Target, FN3con: MHHHHHHLVPRGSPSPPGNLRVTDVTSTSVTLSWEPPPGPITGYRVEYREAGGEWKEVTVPGSETSYTVTGLKPGTEYEFRVRAVNGAGEGPPSSVSVTT

Starting binder, a nanobody (VHH): QVQLVESGGGLVQAGGSLRLSCAASGFTVSSYNIHWYRQAPGKEREWVAAIDYTDGDTHYADSVKGRFTISRDNAKNTVYLQMNSLKPEDTAVYYCNVEIQRRRGTGRTYWGQGTQVTVSA

The two are predicted to dock like this:
């Protein structure tokens, strides 16, 4: 009749990653760092573009809280988004912009 | 100087509505993601809503979806949280925040002082 669960089950997609920040910038690369949102995280989706351009996407394992985007144009403003993914789905992004 | 000032909290009966304001200075609200969080005494801070500056899309925690609406007035440099169909469970201090990255390794998260929302049965 009464069930006991040992773990919290995600009720929905994750909250945004916390404290999204740029930790390194070169002329052709940007390193992003973030904090996991509460609960178990299975992955992250990192999206980036030149301001006003087309979005590109990479998938990052849930054990990582940092990623370096390479192959960028120098002196160019880029927008970055990071979304967390859990068993229930993909959450909203945290976003940051920087010029290489 | 970056600053966020929340206002509009108060005491309201269950089923009622409140509109919170997050007045910003020292940055432009349309250039950064703005989030609302809430924290009840003795509980963890809970994310509530966000507006994403890159596309203007809005996002909500499951517990408030359909009842709360985040919006932005760029001319007033202010973000709002319209809270409808309030429940006693919505009782908390509500905070807005922003993360601003000006240079490599110098990003900061800024929080307002909070505004109390109390929903009576």

The site includes two stretches of target strand, Arg21 to Val25 and Ser94 to Ser97, and a charged patch of Arg49, Glu79 and Arg81 beside Trp55. Target loops add Pro16, Asn19, Pro92 and Pro93. Residues are numbered sequentially along each chain, not by an antibody scheme, and all substitutions are in the binder. Each mutant is made from the working design, the best so far, and compared with it. All structures and binding outcomes here are computed predictions, not measurements.

Gln101→Tyr replaces a CDR3 glutamine that rests against target Val96. The binder carrying it is predicted to underperform the working design by a wide margin. No reliable bound arrangement emerges, so there are no new contacts to interpret, though the ring may be too bulky here. Gln101 stays.

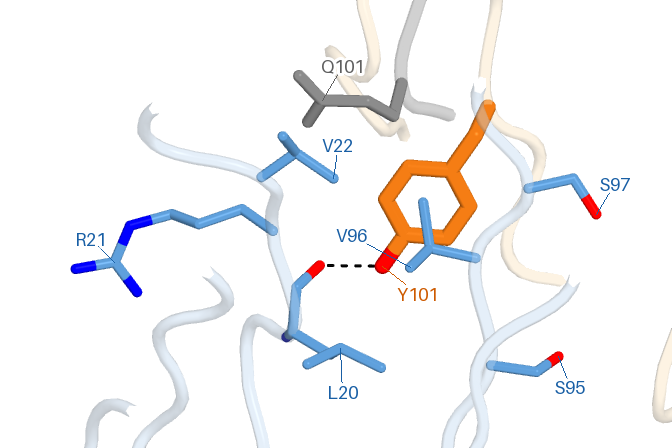
Gln101→Tyr near target Val22 and Val96, with the old side chain gray, the new one orange and target residues blue. Only one of the repeated predictions is pictured each time, with dashes for its possible hydrogen bonds; the text follows the consensus of the predictions, so the two can differ.

Arg104→Leu changes a CDR3 arginine that forms a salt bridge with target Asp24 and touches Val25. What this does to predicted binding is improve it greatly. Leucine settles against target Val22, while binder Thr54 gains a hydrogen bond to target Glu79 and binder His35 loses touch with target Pro16. A compact nonpolar contact is probably worth more here than a salt bridge that competes with water. The mutant becomes the working design.

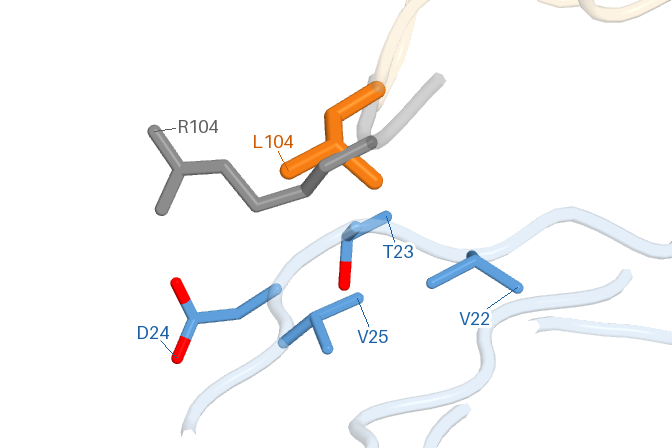
Arg104→Leu beside target Val22, Asp24 and Val25.

Asn33→Asp alters a CDR1 residue that hydrogen-bonds to the backbone of target Ser95. The substitution is predicted to be affinity-enhancing and is kept. Aspartate retains that bond, adds one to the serine's side chain and packs against it. Binder Asp52 also gains a salt bridge with target Arg81, and binder His35 returns to target Pro16. The carboxylate likely suits serine because it can accept bonds from both backbone and hydroxyl.

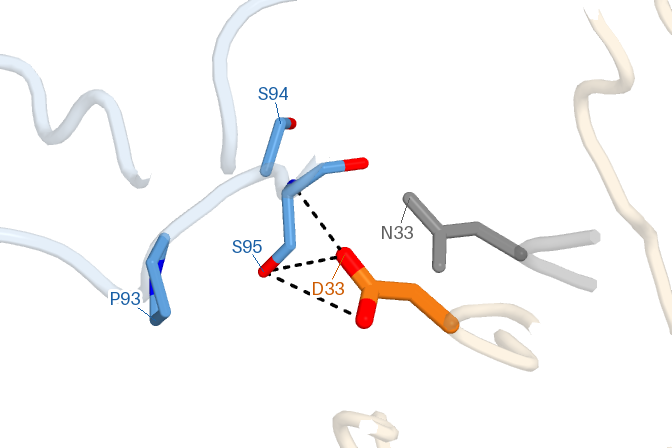
Asn33→Asp beside target Pro93, Ser94 and Ser95.

Asp57→Glu lengthens a CDR2 side chain that forms a salt bridge with target Arg81. The predicted call is no real difference, and the working design is unchanged. Glutamate only grazes that arginine, which also loses its bonds to binder Asp52 and Thr54 but gains packing with Thr54. These particular polar links seem to contribute little overall.

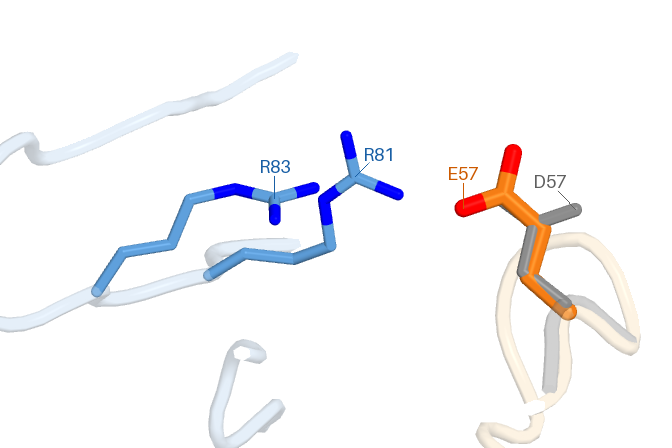
Asp57→Glu near target Arg81 and Arg83.

Ile34→Met + Asp57→Glu + Gly107→Val spans all three CDRs. Ile34 has no lasting target contact, Asp57 pairs with target Arg81, and Gly107 just brushes target Asn19. The modelled interface is likely better than that of the working design, and all three substitutions are carried forward. Val107 lies against target Asn19 and Arg21, Met34 still has no stable partner, and Glu57 scarcely reaches target Arg81. The valine's added packing is a plausible cause, since Glu57 alone is neutral, but its effect cannot be separated from that of Met34.

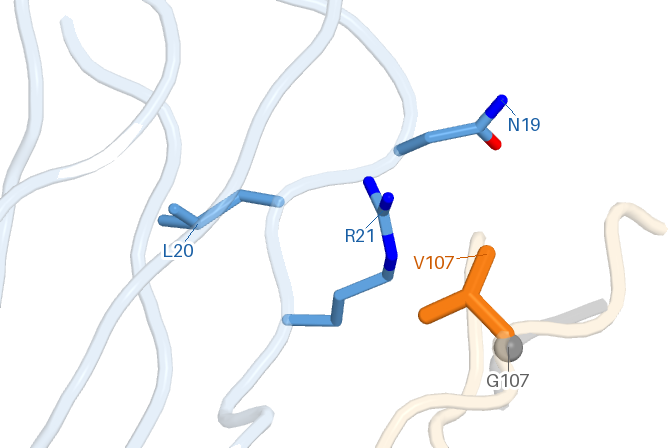
Gly107→Val beside target Asn19, Leu20 and Arg21.

Gln101→Ile removes a glutamine that now packs against target Arg21 and Val22 and hydrogen-bonds to the Val22 backbone. Once it is made, the binder is expected to grip the target far more loosely than the working design does. Isoleucine touches target Val96 instead. The likely cost is the backbone bond, which a hydrocarbon side chain cannot make, and the mutant is dropped.

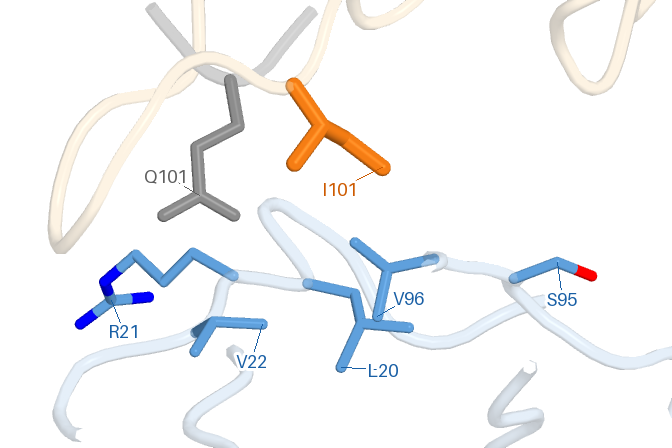
Gln101→Ile among target Arg21, Val22 and Val96.

Asp33→Phe puts a ring in place of the carboxylate bonded to target Ser95. This binder falls far short of the working design in predicted binding and is set aside. Phenylalanine spreads over target Pro93, Ser94 and Ser95 but makes neither hydrogen bond, and binder Tyr53 loses its packing against target Val96. Broader contact apparently cannot replace polar pairing on this serine-lined strand.

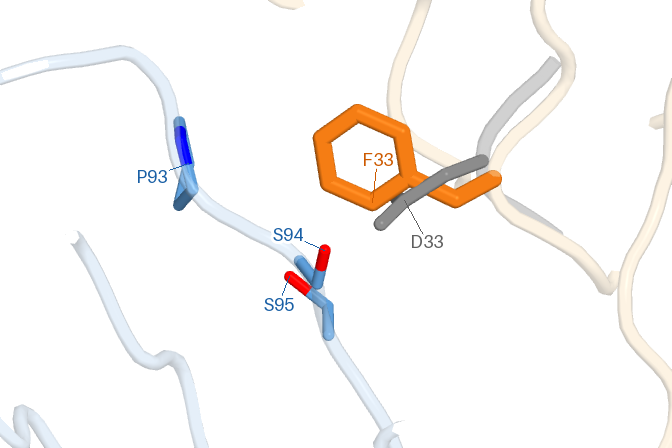
Asp33→Phe beside target Pro93, Ser94 and Ser95.

Gln101→Val puts a short, branched residue where glutamine holds target Arg21 and Val22. Its effect on predicted binding is a large reduction, so glutamine remains. Valine makes only glancing contact with target Leu20 and Val96. Taken with tyrosine and isoleucine, this suggests that the position needs glutamine's reach and amide, and that size alone is not the issue.

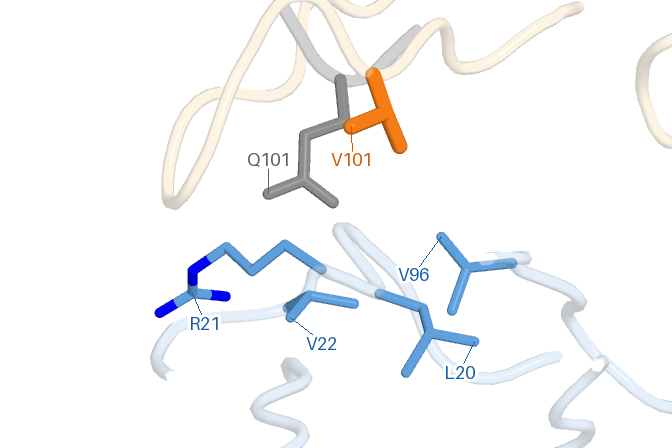
Gln101→Val among target Leu20, Arg21, Val22 and Val96.

His59→Trp + Gln101→Ala + Leu104→Tyr alters three contacts: His59 with target Pro92 and Pro93, Gln101 with target Arg21 and Val22, and Leu104 with what is now the target stretch Val22 to Asp24. The combination is predicted to be strongly affinity-reducing and is not kept. Trp59 retains the prolines and adds target Arg83, Ala101 hardly reaches target Leu20, and Tyr104 moves to target Val25. Binder Asp55 also loses its salt bridge with target Arg81. Losing glutamine may be enough to explain the fall, but the blame cannot be divided.

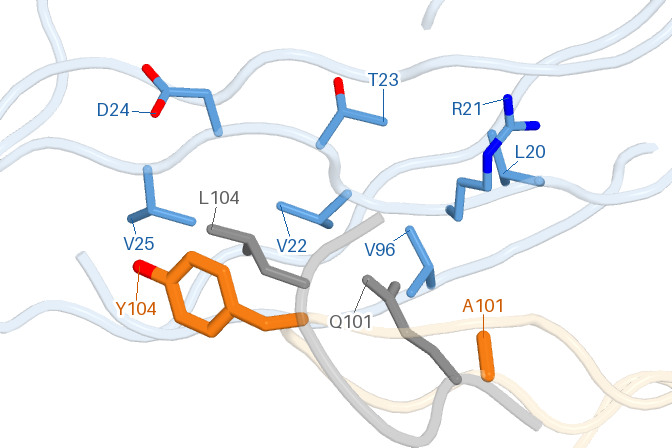
Gln101→Ala and Leu104→Tyr along target Leu20 to Val25, with Val96.

Asp33→Asn + Leu104→Gly + Val107→Gly changes the residues that meet target Ser95, Val22 to Asp24, and Asn19 and Arg21, respectively. The computed call is much worse, and the working design stands. Asn33 bonds to target Ser94 and the Ser95 backbone, Gly104 holds nothing steadily, and Gly107 only skims the valine's former partners. The binder also shifts on the target. Stripping two CDR3 side chains may unseat it, though no single substitution is isolated.

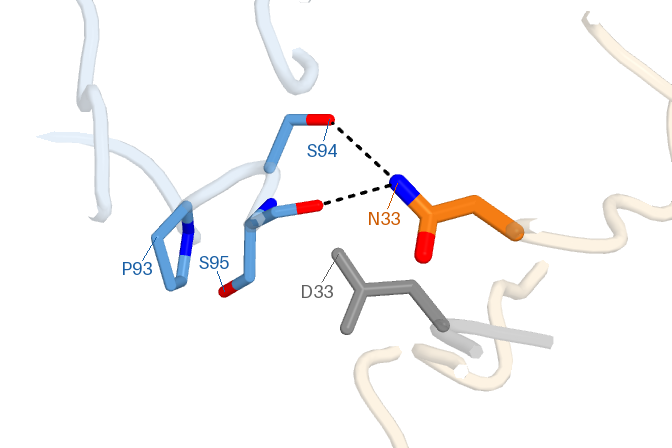
Asp33→Asn beside target Pro93, Ser94 and Ser95.

His59→Ile replaces the CDR2 ring lying on target Pro92 and Pro93. The predicted interface is likely worse than that of the working design, so histidine stays. Isoleucine touches both prolines, and binder Glu57 even gains a salt bridge with target Arg83. The contacts do not explain the loss; perhaps a flat ring fits against proline better than a branched chain does.

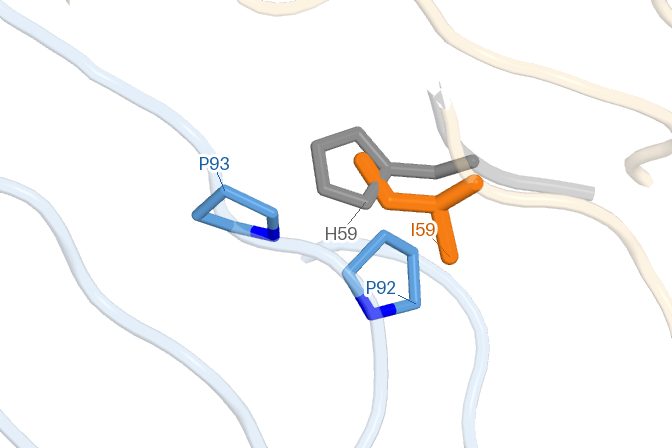
His59→Ile beside target Pro92 and Pro93.

Leu104→Tyr, now on its own, exchanges the leucine lying along target Val22, Thr23 and Asp24. With it, the binder is expected to hold the target more loosely, and the mutant is dropped. Tyrosine keeps target Val22 and reaches Val25 and Val98, but leaves Thr23 and Asp24. The longer, rigid side chain probably follows this strand less snugly than leucine.

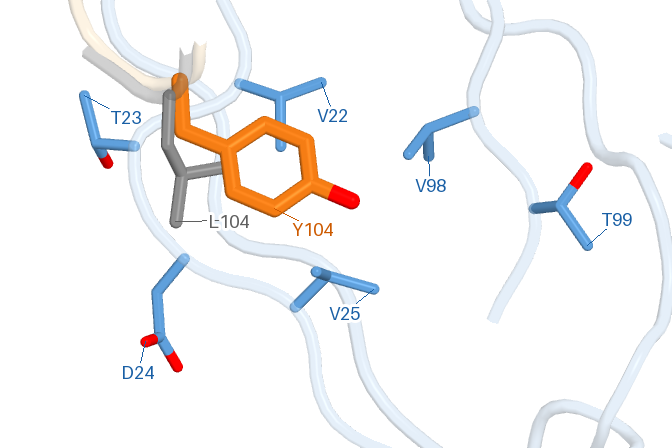
Leu104→Tyr near target Val22 to Val25 and Val98.

Thr54→Leu + Leu104→Phe + Gly105→Asn involves CDR2 and CDR3. Thr54 bonds through its backbone to target Arg49 and touches Trp55, Glu79 and Arg81. Leu104 lines target Val22 to Asp24, and Gly105 pairs backbone to backbone with target Val22. The binder carrying all three is predicted to underperform the working design badly and is discarded. Leu54 adds target Ser95 and Phe104 adds target Val25, while Asn105 rests on target Thr23, but both backbone bonds disappear. Their loss may outweigh the extra packing, though each substitution's share is unknown.

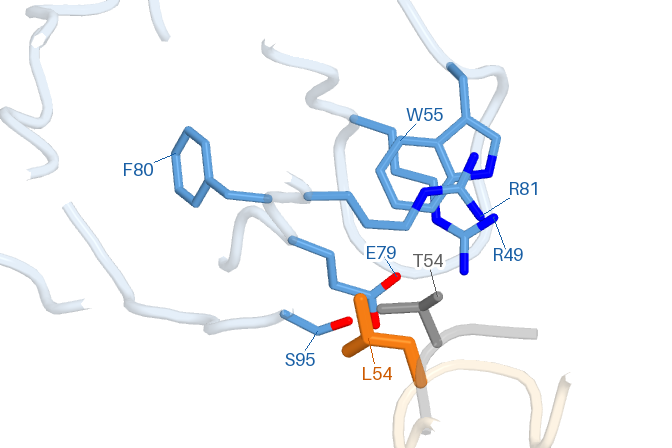
Thr54→Leu among target Arg49, Trp55, Glu79, Arg81 and Ser95.

Tyr53→Asn shrinks a CDR2 residue that covers target Ser95 and Val96 and hydrogen-bonds to Val96 and Ser97. What it does to predicted binding is reduce it, so tyrosine is retained. Asparagine is left in faint contact with target Ser95 and Ser97, and binder Thr54 and Asp55 lose bonds to target Arg49, Trp55 and Arg81. Tyrosine seems both to reach the strand and to brace its own loop.

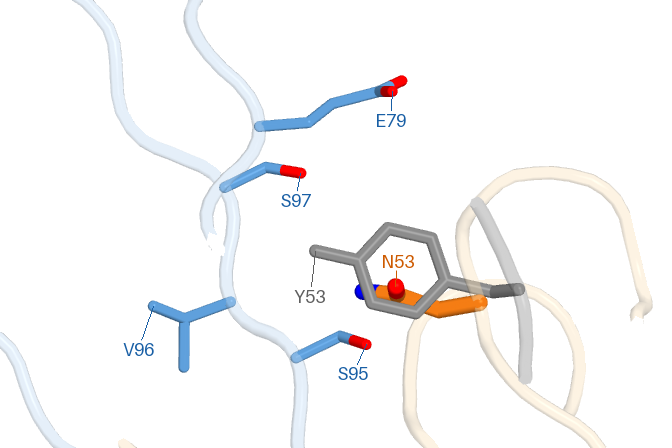
Tyr53→Asn near target Ser95, Val96 and Ser97.

Asp52→Glu + Gln101→Val + Gly105→Thr changes an aspartate in light contact with target Arg81, Pro93 and Ser95, plus both residues bonded to the backbone of target Val22. The prediction marks it as strongly affinity-reducing, and it is not adopted. The binder cannot be placed with confidence, so its contacts are unknown. Val101 is already harmful alone, which leaves the other two substitutions unresolved.

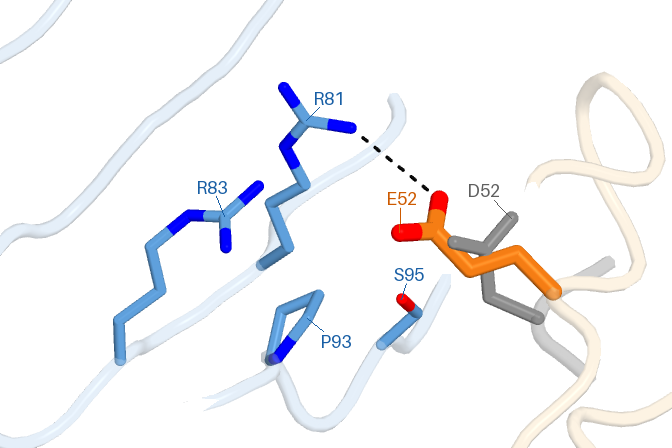
Asp52→Glu near target Arg81, Arg83, Pro93 and Ser95.

His35→Leu swaps a CDR1 residue that sits against target Pro16. The predicted call is about the same as the working design, which keeps histidine. Leucine touches the same proline, suggesting that simple packing is enough here.

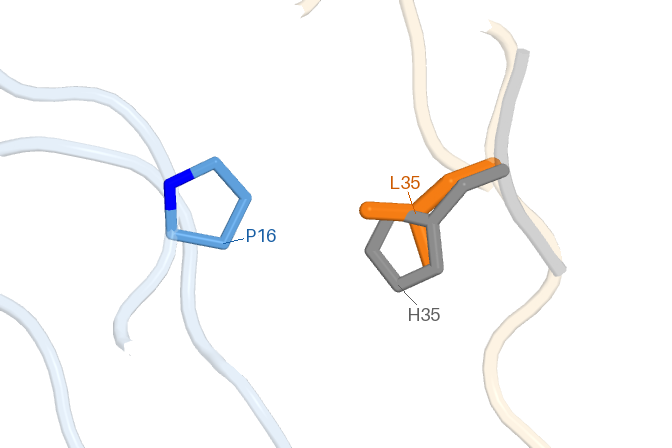
His35→Leu beside target Pro16.

The best design overall carries Asn33→Asp + Ile34→Met + Asp57→Glu + Arg104→Leu + Gly107→Val. Its interface is modelled with confidence, and it is predicted to bind far better than the starting binder.

Final sequence: QVQLVESGGGLVQAGGSLRLSCAASGFTVSSYDMHWYRQAPGKEREWVAAIDYTDGETHYADSVKGRFTISRDNAKNTVYLQMNSLKPEDTAVYYCNVEIQRRLGTVRTYWGQGTQVTVSA

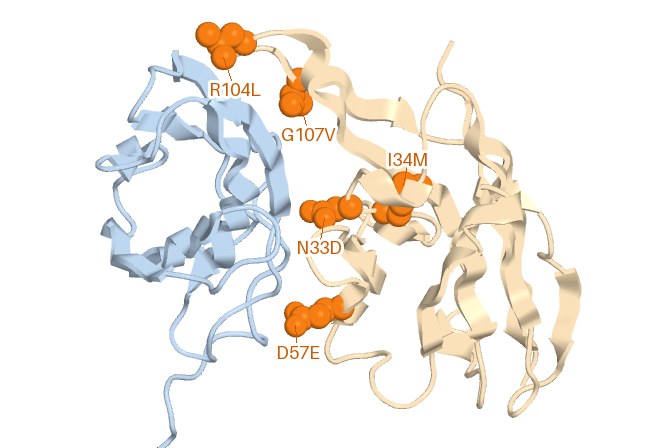
The whole final complex, with the target pale blue, the binder pale orange and side chains that differ from the start as orange spheres.

The predictions favor a binder that hydrogen-bonds to the backbone of both target strands and packs compactly beside them. In CDR3, that means Gln101 and the Gly105 backbone bonding to target Val22, with a medium-sized aliphatic residue at 104 and possibly valine at 107. Along target Ser95 to Ser97, they favor a small carboxylate at binder position 33 and tyrosine at 53. Binder Thr54 and Asp55 meet the charged patch, while Trp47 and His59 cover target prolines. Position 35 tolerates leucine, and 57 takes either acid.

The predictions argue against aliphatic or aromatic replacements at 101, phenylalanine at 33, arginine or tyrosine at 104, asparagine at 53 and isoleucine at 59. Above all, they disfavor giving up a hydrogen bond to the target's backbone in exchange for nonpolar contact.